How does a small protein grip a surface where nonpolar side chains sit among charged groups and exposed backbone? This site on the accessory Sec system protein Asp3, from Lactobacillales, combines a helix bearing aliphatic and aromatic residues with a neighbouring loop and strand. A binder has to cover the greasy parts without leaving polar groups buried and unpaired.

Target sequence: MAKQLYIHYDSVSNHVLTKSIAFRLSALPQSEIPQNLLLLNGKSSLATHDPYTGFMWVKGRKNVLAYLQGVEEGKEAPSNWVDFDSIDFVHQLTPQEIADLLYISHAKTHLHSPFFYKLQNNFIYLSLENGYSKVYYRKIEQFLPILSTQVQIEMTDILNETPKFLFFGADKVASAISIEALKEMMPLYREGISLAFDKVTKKEDSYEVPIFLTEDRYHYADKEVTQNVRIGQLSYSETYQNWKISAKLPMNDAI

Starting minibinder, 65 residues: MSVPDFFANWIIELEKISGDPGLAFRVIRQKFDVVASEGIPDEELLKKLRVERAKTLAEYRRLAQ

All structures and outcomes here are computed, and no experiment backs any statement about binding. Each trial compares a variant with the parent sequence, the best design so far. Substitutions are always in the binder.

Trial 1. What does Glu38His/Asp42Leu do?

Prediction: The variant is expected to be a weaker binder. In the parent sequence, loop residue Glu38 forms a salt bridge with target Lys108, and Asp42 in helix 3 hydrogen-bonds to target Tyr103. Both carboxylates go, but the variant cannot be placed reliably, and neither loss can be singled out.

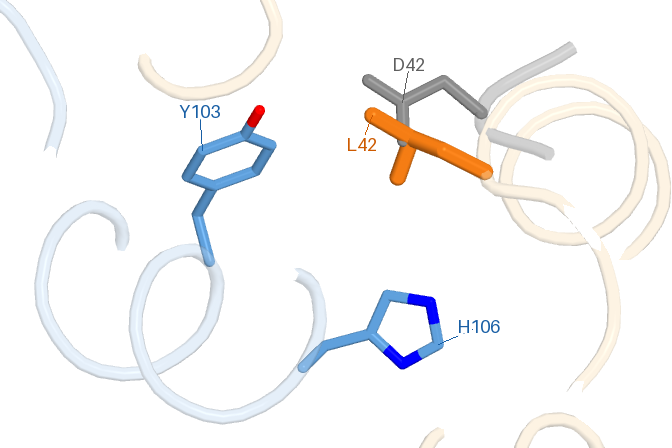
Asp42Leu beside target Tyr103 and His106, with the old side chain gray, the new one orange and target residues blue. Only one of the repeated predictions is pictured each time, with dashes for its possible hydrogen bonds; only those that persist from model to model count as bonds in the text.

Trial 2. How does Glu38Asp/Leu45Pro fare?

Prediction: The calculation disfavors it. The binder's loop keeps its charge on a shorter side chain, while proline replaces a leucine that rests against target His106. No dependable complex emerges. Proline may disturb helix 3, though the shorter acid could also contribute.

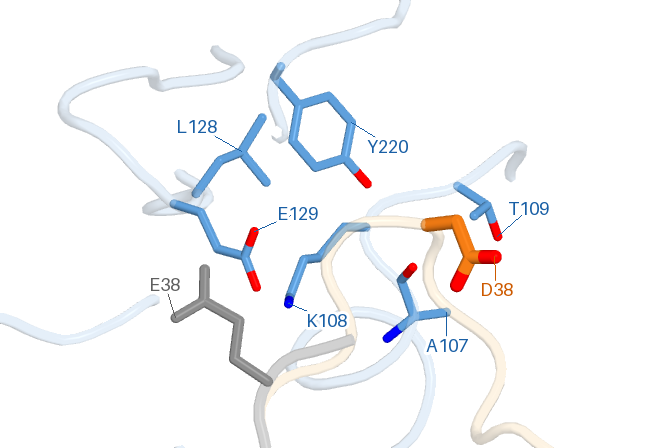
Glu38Asp laid onto the parent's pose, near target Lys108, Leu128 and Glu129.

Trial 3. What follows from Phe25Tyr/Asp42Tyr?

Prediction: The modelled interaction gets weaker. Binder Phe25, in helix 2, lies against target Thr53 and Ile98 and gains a hydroxyl, while a bulky ring replaces the acid bonded to target Tyr103. The resulting pose is too uncertain to show which change matters.

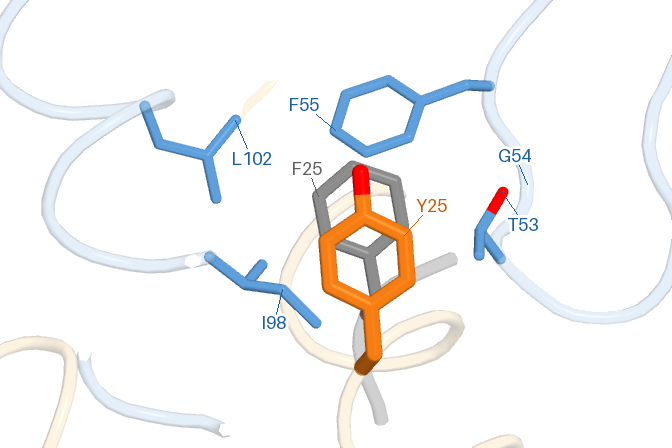
Phe25Tyr among target Thr53, Phe55, Ile98 and Leu102.

Trial 4. How does Arg29Leu/Asp42Val compare?

Prediction: This pair is predicted to bind more weakly. Arg29, in binder helix 2, donates a hydrogen bond to the backbone of target Gly54. Leucine cannot do that, nor can valine hydrogen-bond to target Tyr103. These losses are plausible causes, although there is no trustworthy structure to check.

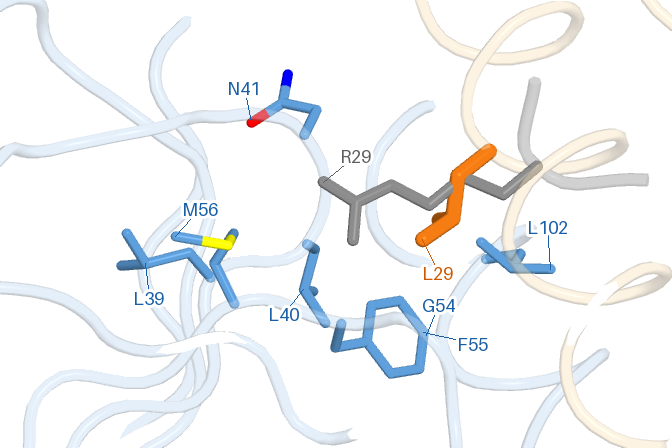
Arg29Leu near target Leu40, Gly54, Phe55 and Leu102.

Trial 5. What does Arg29Lys do?

Prediction: The predicted effect is neutral, and the parent sequence stays. Lysine keeps the positive charge, giving up the hydrogen bond to target Gly54 while lying against Gly54, Phe55 and Leu102. Packing by its methylene groups may make up for the lost bond.

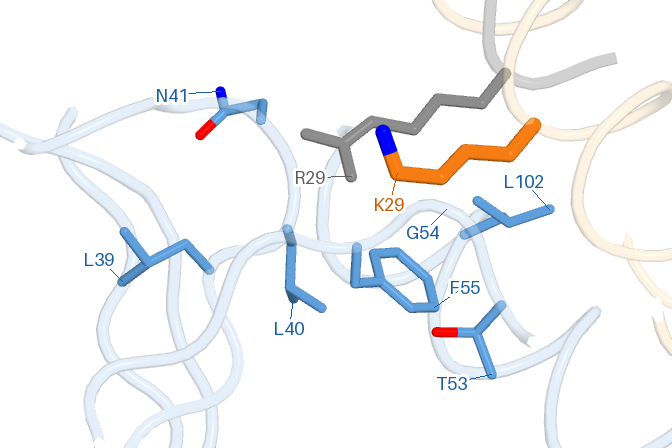
Arg29Lys with target Gly54, Phe55 and Leu102.

Trial 6. What happens with Ser37Asp?

Prediction: Modelled binding is about the same, and the substitution is not kept. Either residue at this binder loop position only grazes target His106, so the added charge probably has little to act on. Elsewhere, binder Arg26 shifts its packing from target Gly54 to Tyr52.

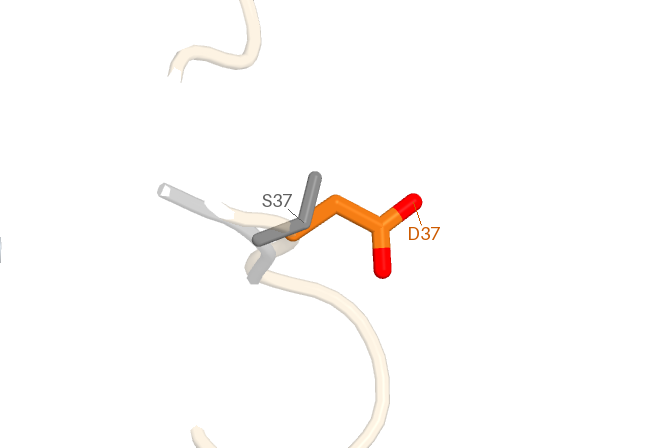
Ser37Asp, with the old binder laid onto the new pose and no target residue close enough to draw.

Trial 7. How does Asp5Leu/Glu38Lys fare?

Prediction: The predicted effect is negative. Asp5, in binder helix 1, only brushes target Gln96, while binder Glu38 sits near both Lys108 and Glu129 of the target. Reversing its charge could exchange one attraction and repulsion for another, but with the variant's placement unresolved, the contacts offer no explanation.

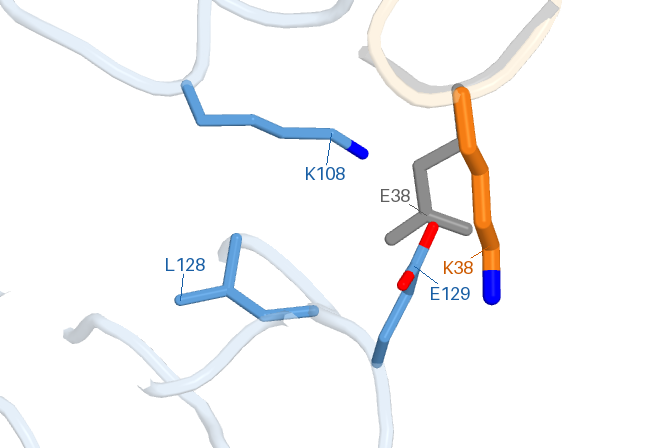
Glu38Lys near target Lys108, Leu128 and Glu129.

Trial 8. What comes of Pro4Leu/Glu38Asp?

Prediction: A weaker binder is expected. Pro4, early in binder helix 1, rests on target Tyr103. Leucine may alter that fit, and aspartate may reach target Lys108 less easily than glutamate. The model settles on no reliable arrangement, leaving both possibilities open.

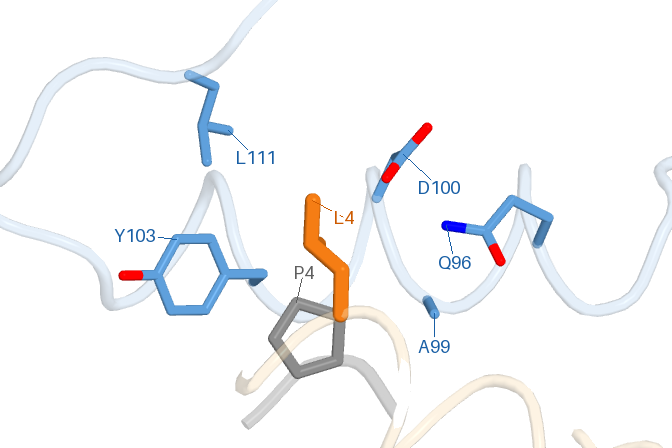
Pro4Leu beside target Gln96, Ala99, Asp100 and Tyr103.

Trial 9. What is the effect of Ala8Leu/Gly22Met?

Prediction: The pair is disfavored by the calculation. Binder Ala8, in helix 1, contacts target Gln96, and binder Gly22, in helix 2, skims target Pro51 and Tyr52. Larger side chains might hold the surfaces apart, but no credible pose is available to confirm crowding at either position.

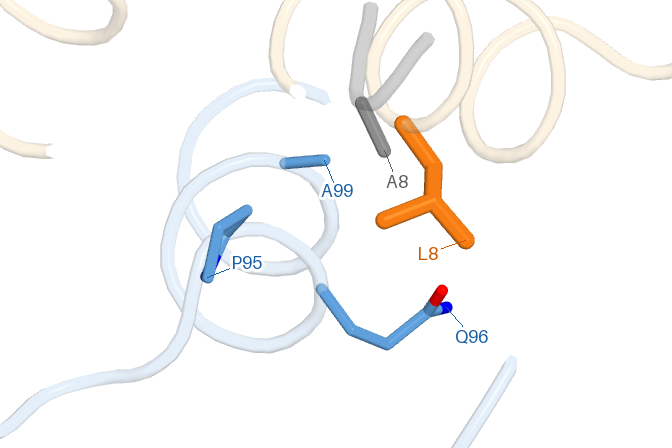
Ala8Leu facing target Pro95, Gln96 and Ala99.

Trial 10. What does Asp5Leu do alone?

Prediction: The modelled interaction weakens. The binding geometry becomes uncertain, which the aspartate's marginal contact with target Gln96 does not explain. An acid near a helix's amino terminus can stabilize it, and leucine may forfeit that benefit. This substitution could therefore account for trial 7 without any harm from Glu38Lys.

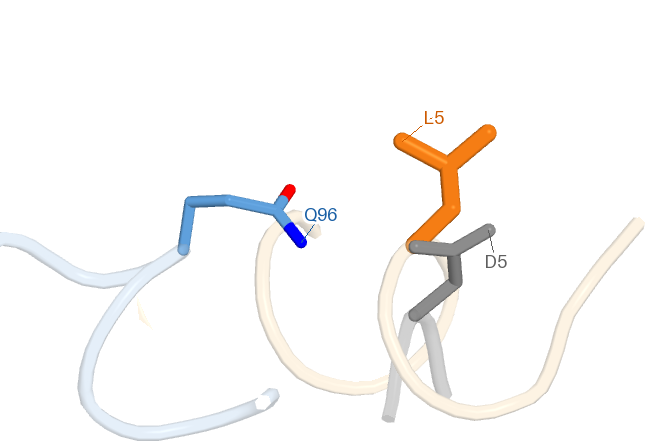
Asp5Leu next to target Gln96.

Trial 11. What does Phe25Tyr do alone?

Prediction: Computed binding is essentially unchanged, so the parent sequence is retained. Tyrosine covers target Thr53 and Ile98 as phenylalanine does, suggesting that the hydroxyl is tolerated. The setback in trial 3 thus points to Asp42Tyr, or to the combination.

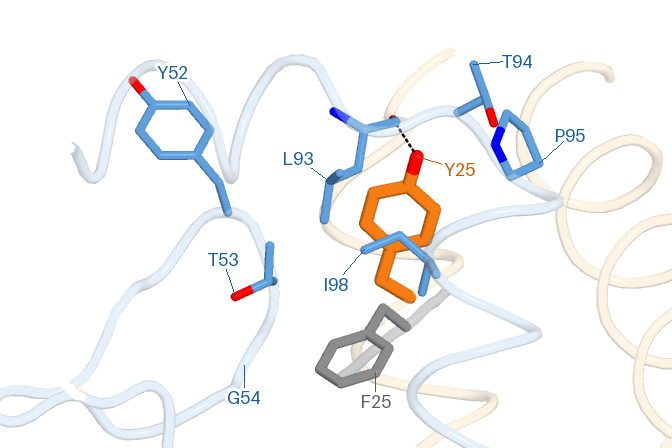
Phe25Tyr with target Tyr52, Thr53, Pro95 and Ile98.

Trial 12. How does Phe7Leu compare?

Prediction: It is predicted to bind far more tightly and becomes the parent sequence. Phenylalanine in binder helix 1 touches target Ala99 and Leu102, whereas leucine touches only Ala99. Binder Phe32 now reaches target Leu102, and binder Asp33 hydrogen-bonds to target His106, which loses its contact with binder Leu45. Binder Glu38 also no longer sits against the like-charged target Glu129. The smaller side chain plausibly lets helix 2 seat better, so the benefit may lie mostly at other positions.

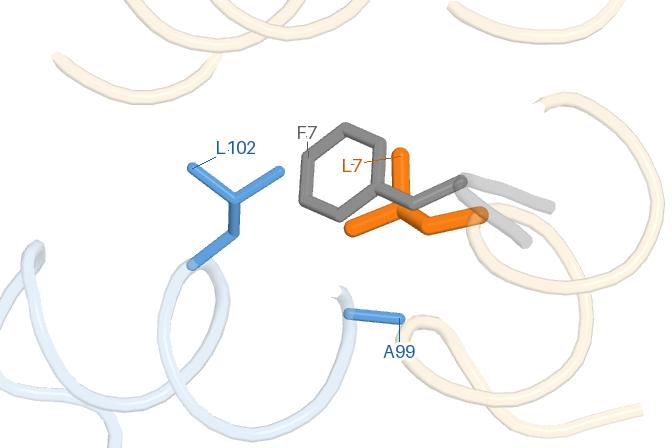
Phe7Leu beside target Ala99 and Leu102.

Trial 13. What follows from Ile28Val/Arg29Lys?

Prediction: The modelled interaction gets stronger, and both substitutions join Leu7 in the parent sequence. In binder helix 2, Ile28 has no steady partner, while valine lightly touches target Leu102. Arg29 of the binder by now bonds to the backbones of target Leu40 and Gly54; lysine loses those bonds, keeps the packing on target Phe55 and Leu102, and adds packing on Gly54.

Binder Phe25 leaves target Gly54, Phe55 and Leu102 for Tyr52, whose backbone gains a hydrogen bond from binder Arg26. Since Arg29Lys is neutral in trial 5, the gain may depend on Val28, on the pairing or on the Leu7 background.

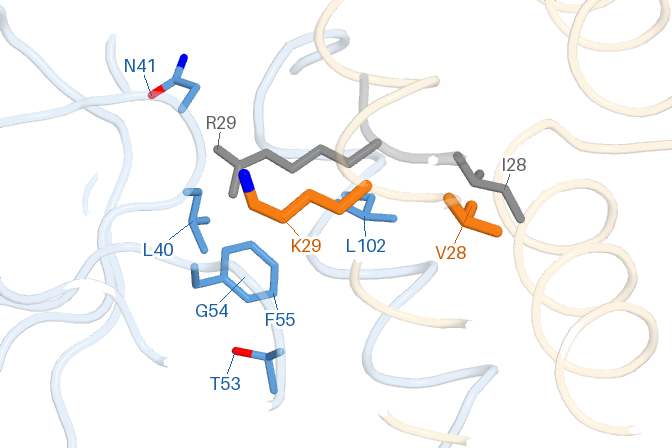
Ile28Val/Arg29Lys near target Leu40, Gly54, Phe55 and Leu102.

Trial 14. What happens with Leu7Lys/Ile12Ser?

Prediction: The predicted effect is strongly negative. Binder Leu7 and Ile12 cover target Ala99 and Pro95, respectively, and the variant has no convincing docked position. A charge facing a nonpolar patch and a small polar residue in place of isoleucine could each undermine the hydrophobic face of helix 1.

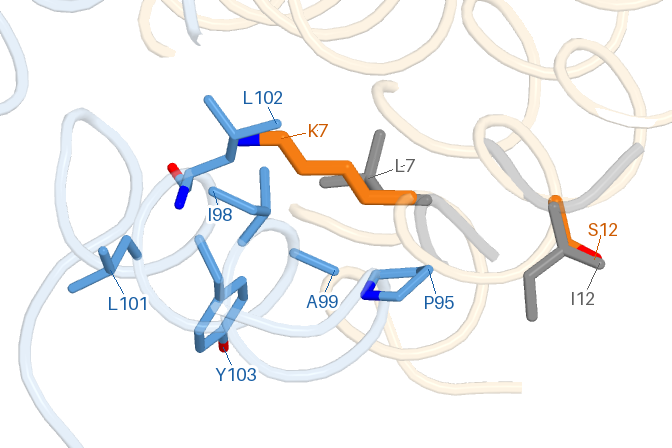
Leu7Lys/Ile12Ser laid onto the parent's pose, near target Pro95, Ala99 and Leu102.

Trial 15. How does Pro4Leu/Asp42Val fare?

Prediction: It is expected to be a much weaker binder. Leucine keeps the contact with target Tyr103 and adds target Asp100, but valine loses both the hydrogen bond and the packing that aspartate makes with Tyr103. That loss is a likely contributor, although neither substitution is tested alone.

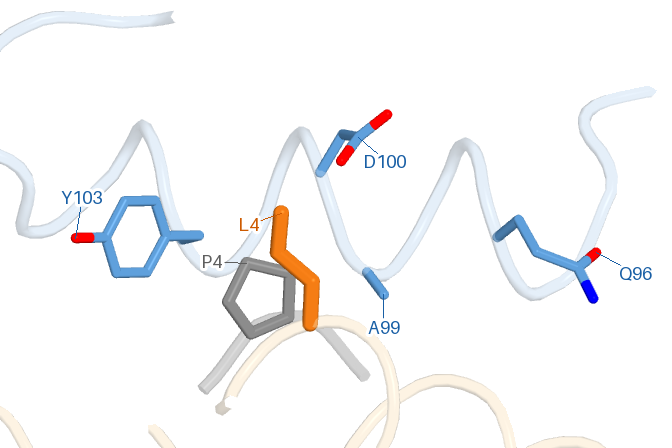
Pro4Leu with target Gln96, Ala99, Asp100 and Tyr103.

Trial 16. What does Glu38Lys do alone?

Prediction: The calculation shows no real preference, and glutamate stays. In the current parent sequence, Glu38 has no lasting contact with the target. Lysine reaches the backbone of target Ser127 with a hydrogen bond and leans on Leu128. Such peripheral contacts may yield too little to repay the cost of ordering a flexible side chain.

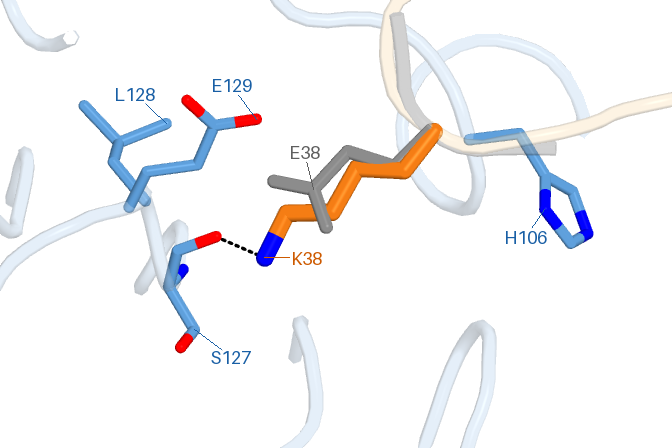
Glu38Lys near target Ser127, Leu128 and Glu129.

Trial 17. What is the effect of Val3Trp?

Prediction: The variant is predicted to bind more weakly. Valine in binder helix 1 meets target Tyr103, and tryptophan extends to His106 as well. Binder Asp42 and Leu45 also gain contacts with that histidine, and binder Asp5 bonds to target Gln96. However, binder Arg26 loses target Tyr52, and binder Lys29 loses target Leu102. The large ring may favor one end of the interface at the expense of helix 2.

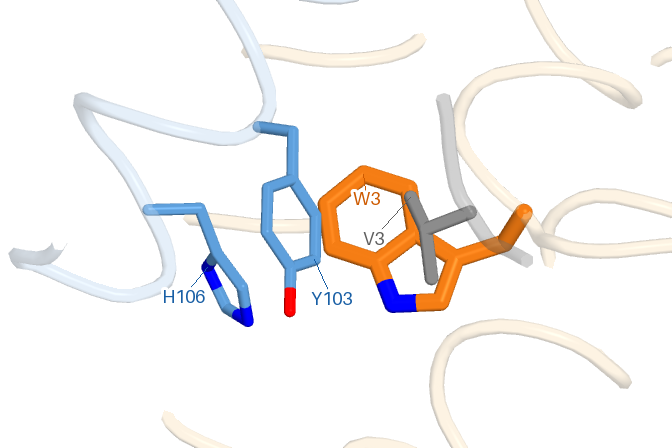
Val3Trp beside target Tyr103 and His106.

Trial 18. What comes of Ile11Trp/Phe25Pro?

Prediction: The calculation strongly disfavors it. Tryptophan retains isoleucine's contacts with target Pro95 and Ile98 and adds Thr53, while proline touches target Tyr52 and Thr53 but gives up Ile98. The binder shifts, its Asp5 gaining a hydrogen bond to target Gln96 and its Arg26 losing those to the target backbone at Pro51 and Tyr52. Extra bulk in helix 1, a proline within helix 2, or both could be responsible.

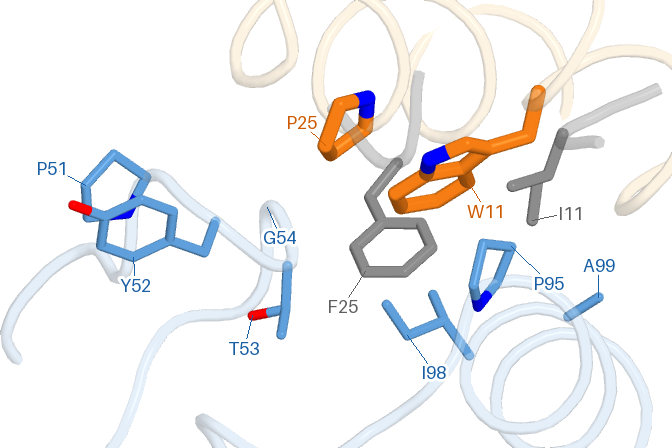
Ile11Trp/Phe25Pro among target Pro51, Tyr52, Thr53, Pro95 and Ile98.

The best design overall carries Phe7Leu/Ile28Val/Arg29Lys. Its interface is modelled with confidence, and it is predicted to bind far more tightly than the start.

Final sequence: MSVPDFLANWIIELEKISGDPGLAFRVVKQKFDVVASEGIPDEELLKKLRVERAKTLAEYRRLAQ

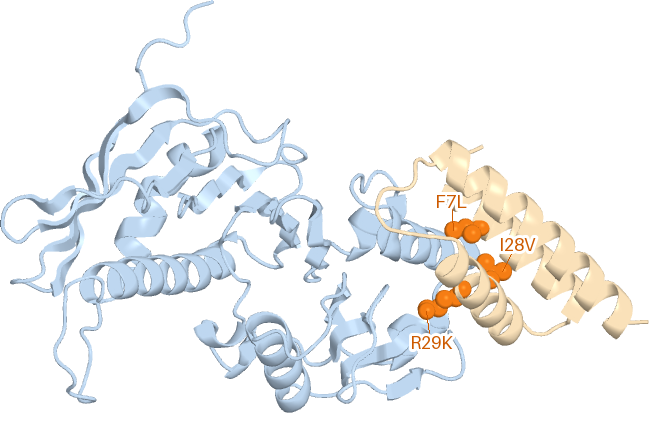
The whole final complex, with the target pale blue, the binder pale orange and the Phe7Leu/Ile28Val/Arg29Lys side chains as orange spheres.

Against this target, the predictions favor a helix 1 face of modest nonpolar side chains: binder Val3 and Pro4 on target Tyr103, Leu7 on target Ala99, Ala8 on target Gln96, and Ile11 and Ile12 around target Pro95. Leucine over phenalylanine at position 7 is the clearest single gain.

In helix 2, they favor an aromatic ring at binder position 25 over target Ile98, Arg26 bonding to the target loop's backbone, and Val28 paired with Lys29 near target Leu102. Binder Phe32 and Asp33 supply packing and a hydrogen bond at target His106. In helix 3, they support keeping Asp42 for target Tyr103, although every replacement comes with a second substitution. Binder loop positions 37 and 38 appear more tolerant.

The predictions argue against tryptophan at binder position 3 and leucine at position 5. With less certainty, because the evidence comes from pairs, they also disfavor prolines within helices 2 and 3, polar residues at positions 7 and 12, and added bulk at positions 8, 11 and 22.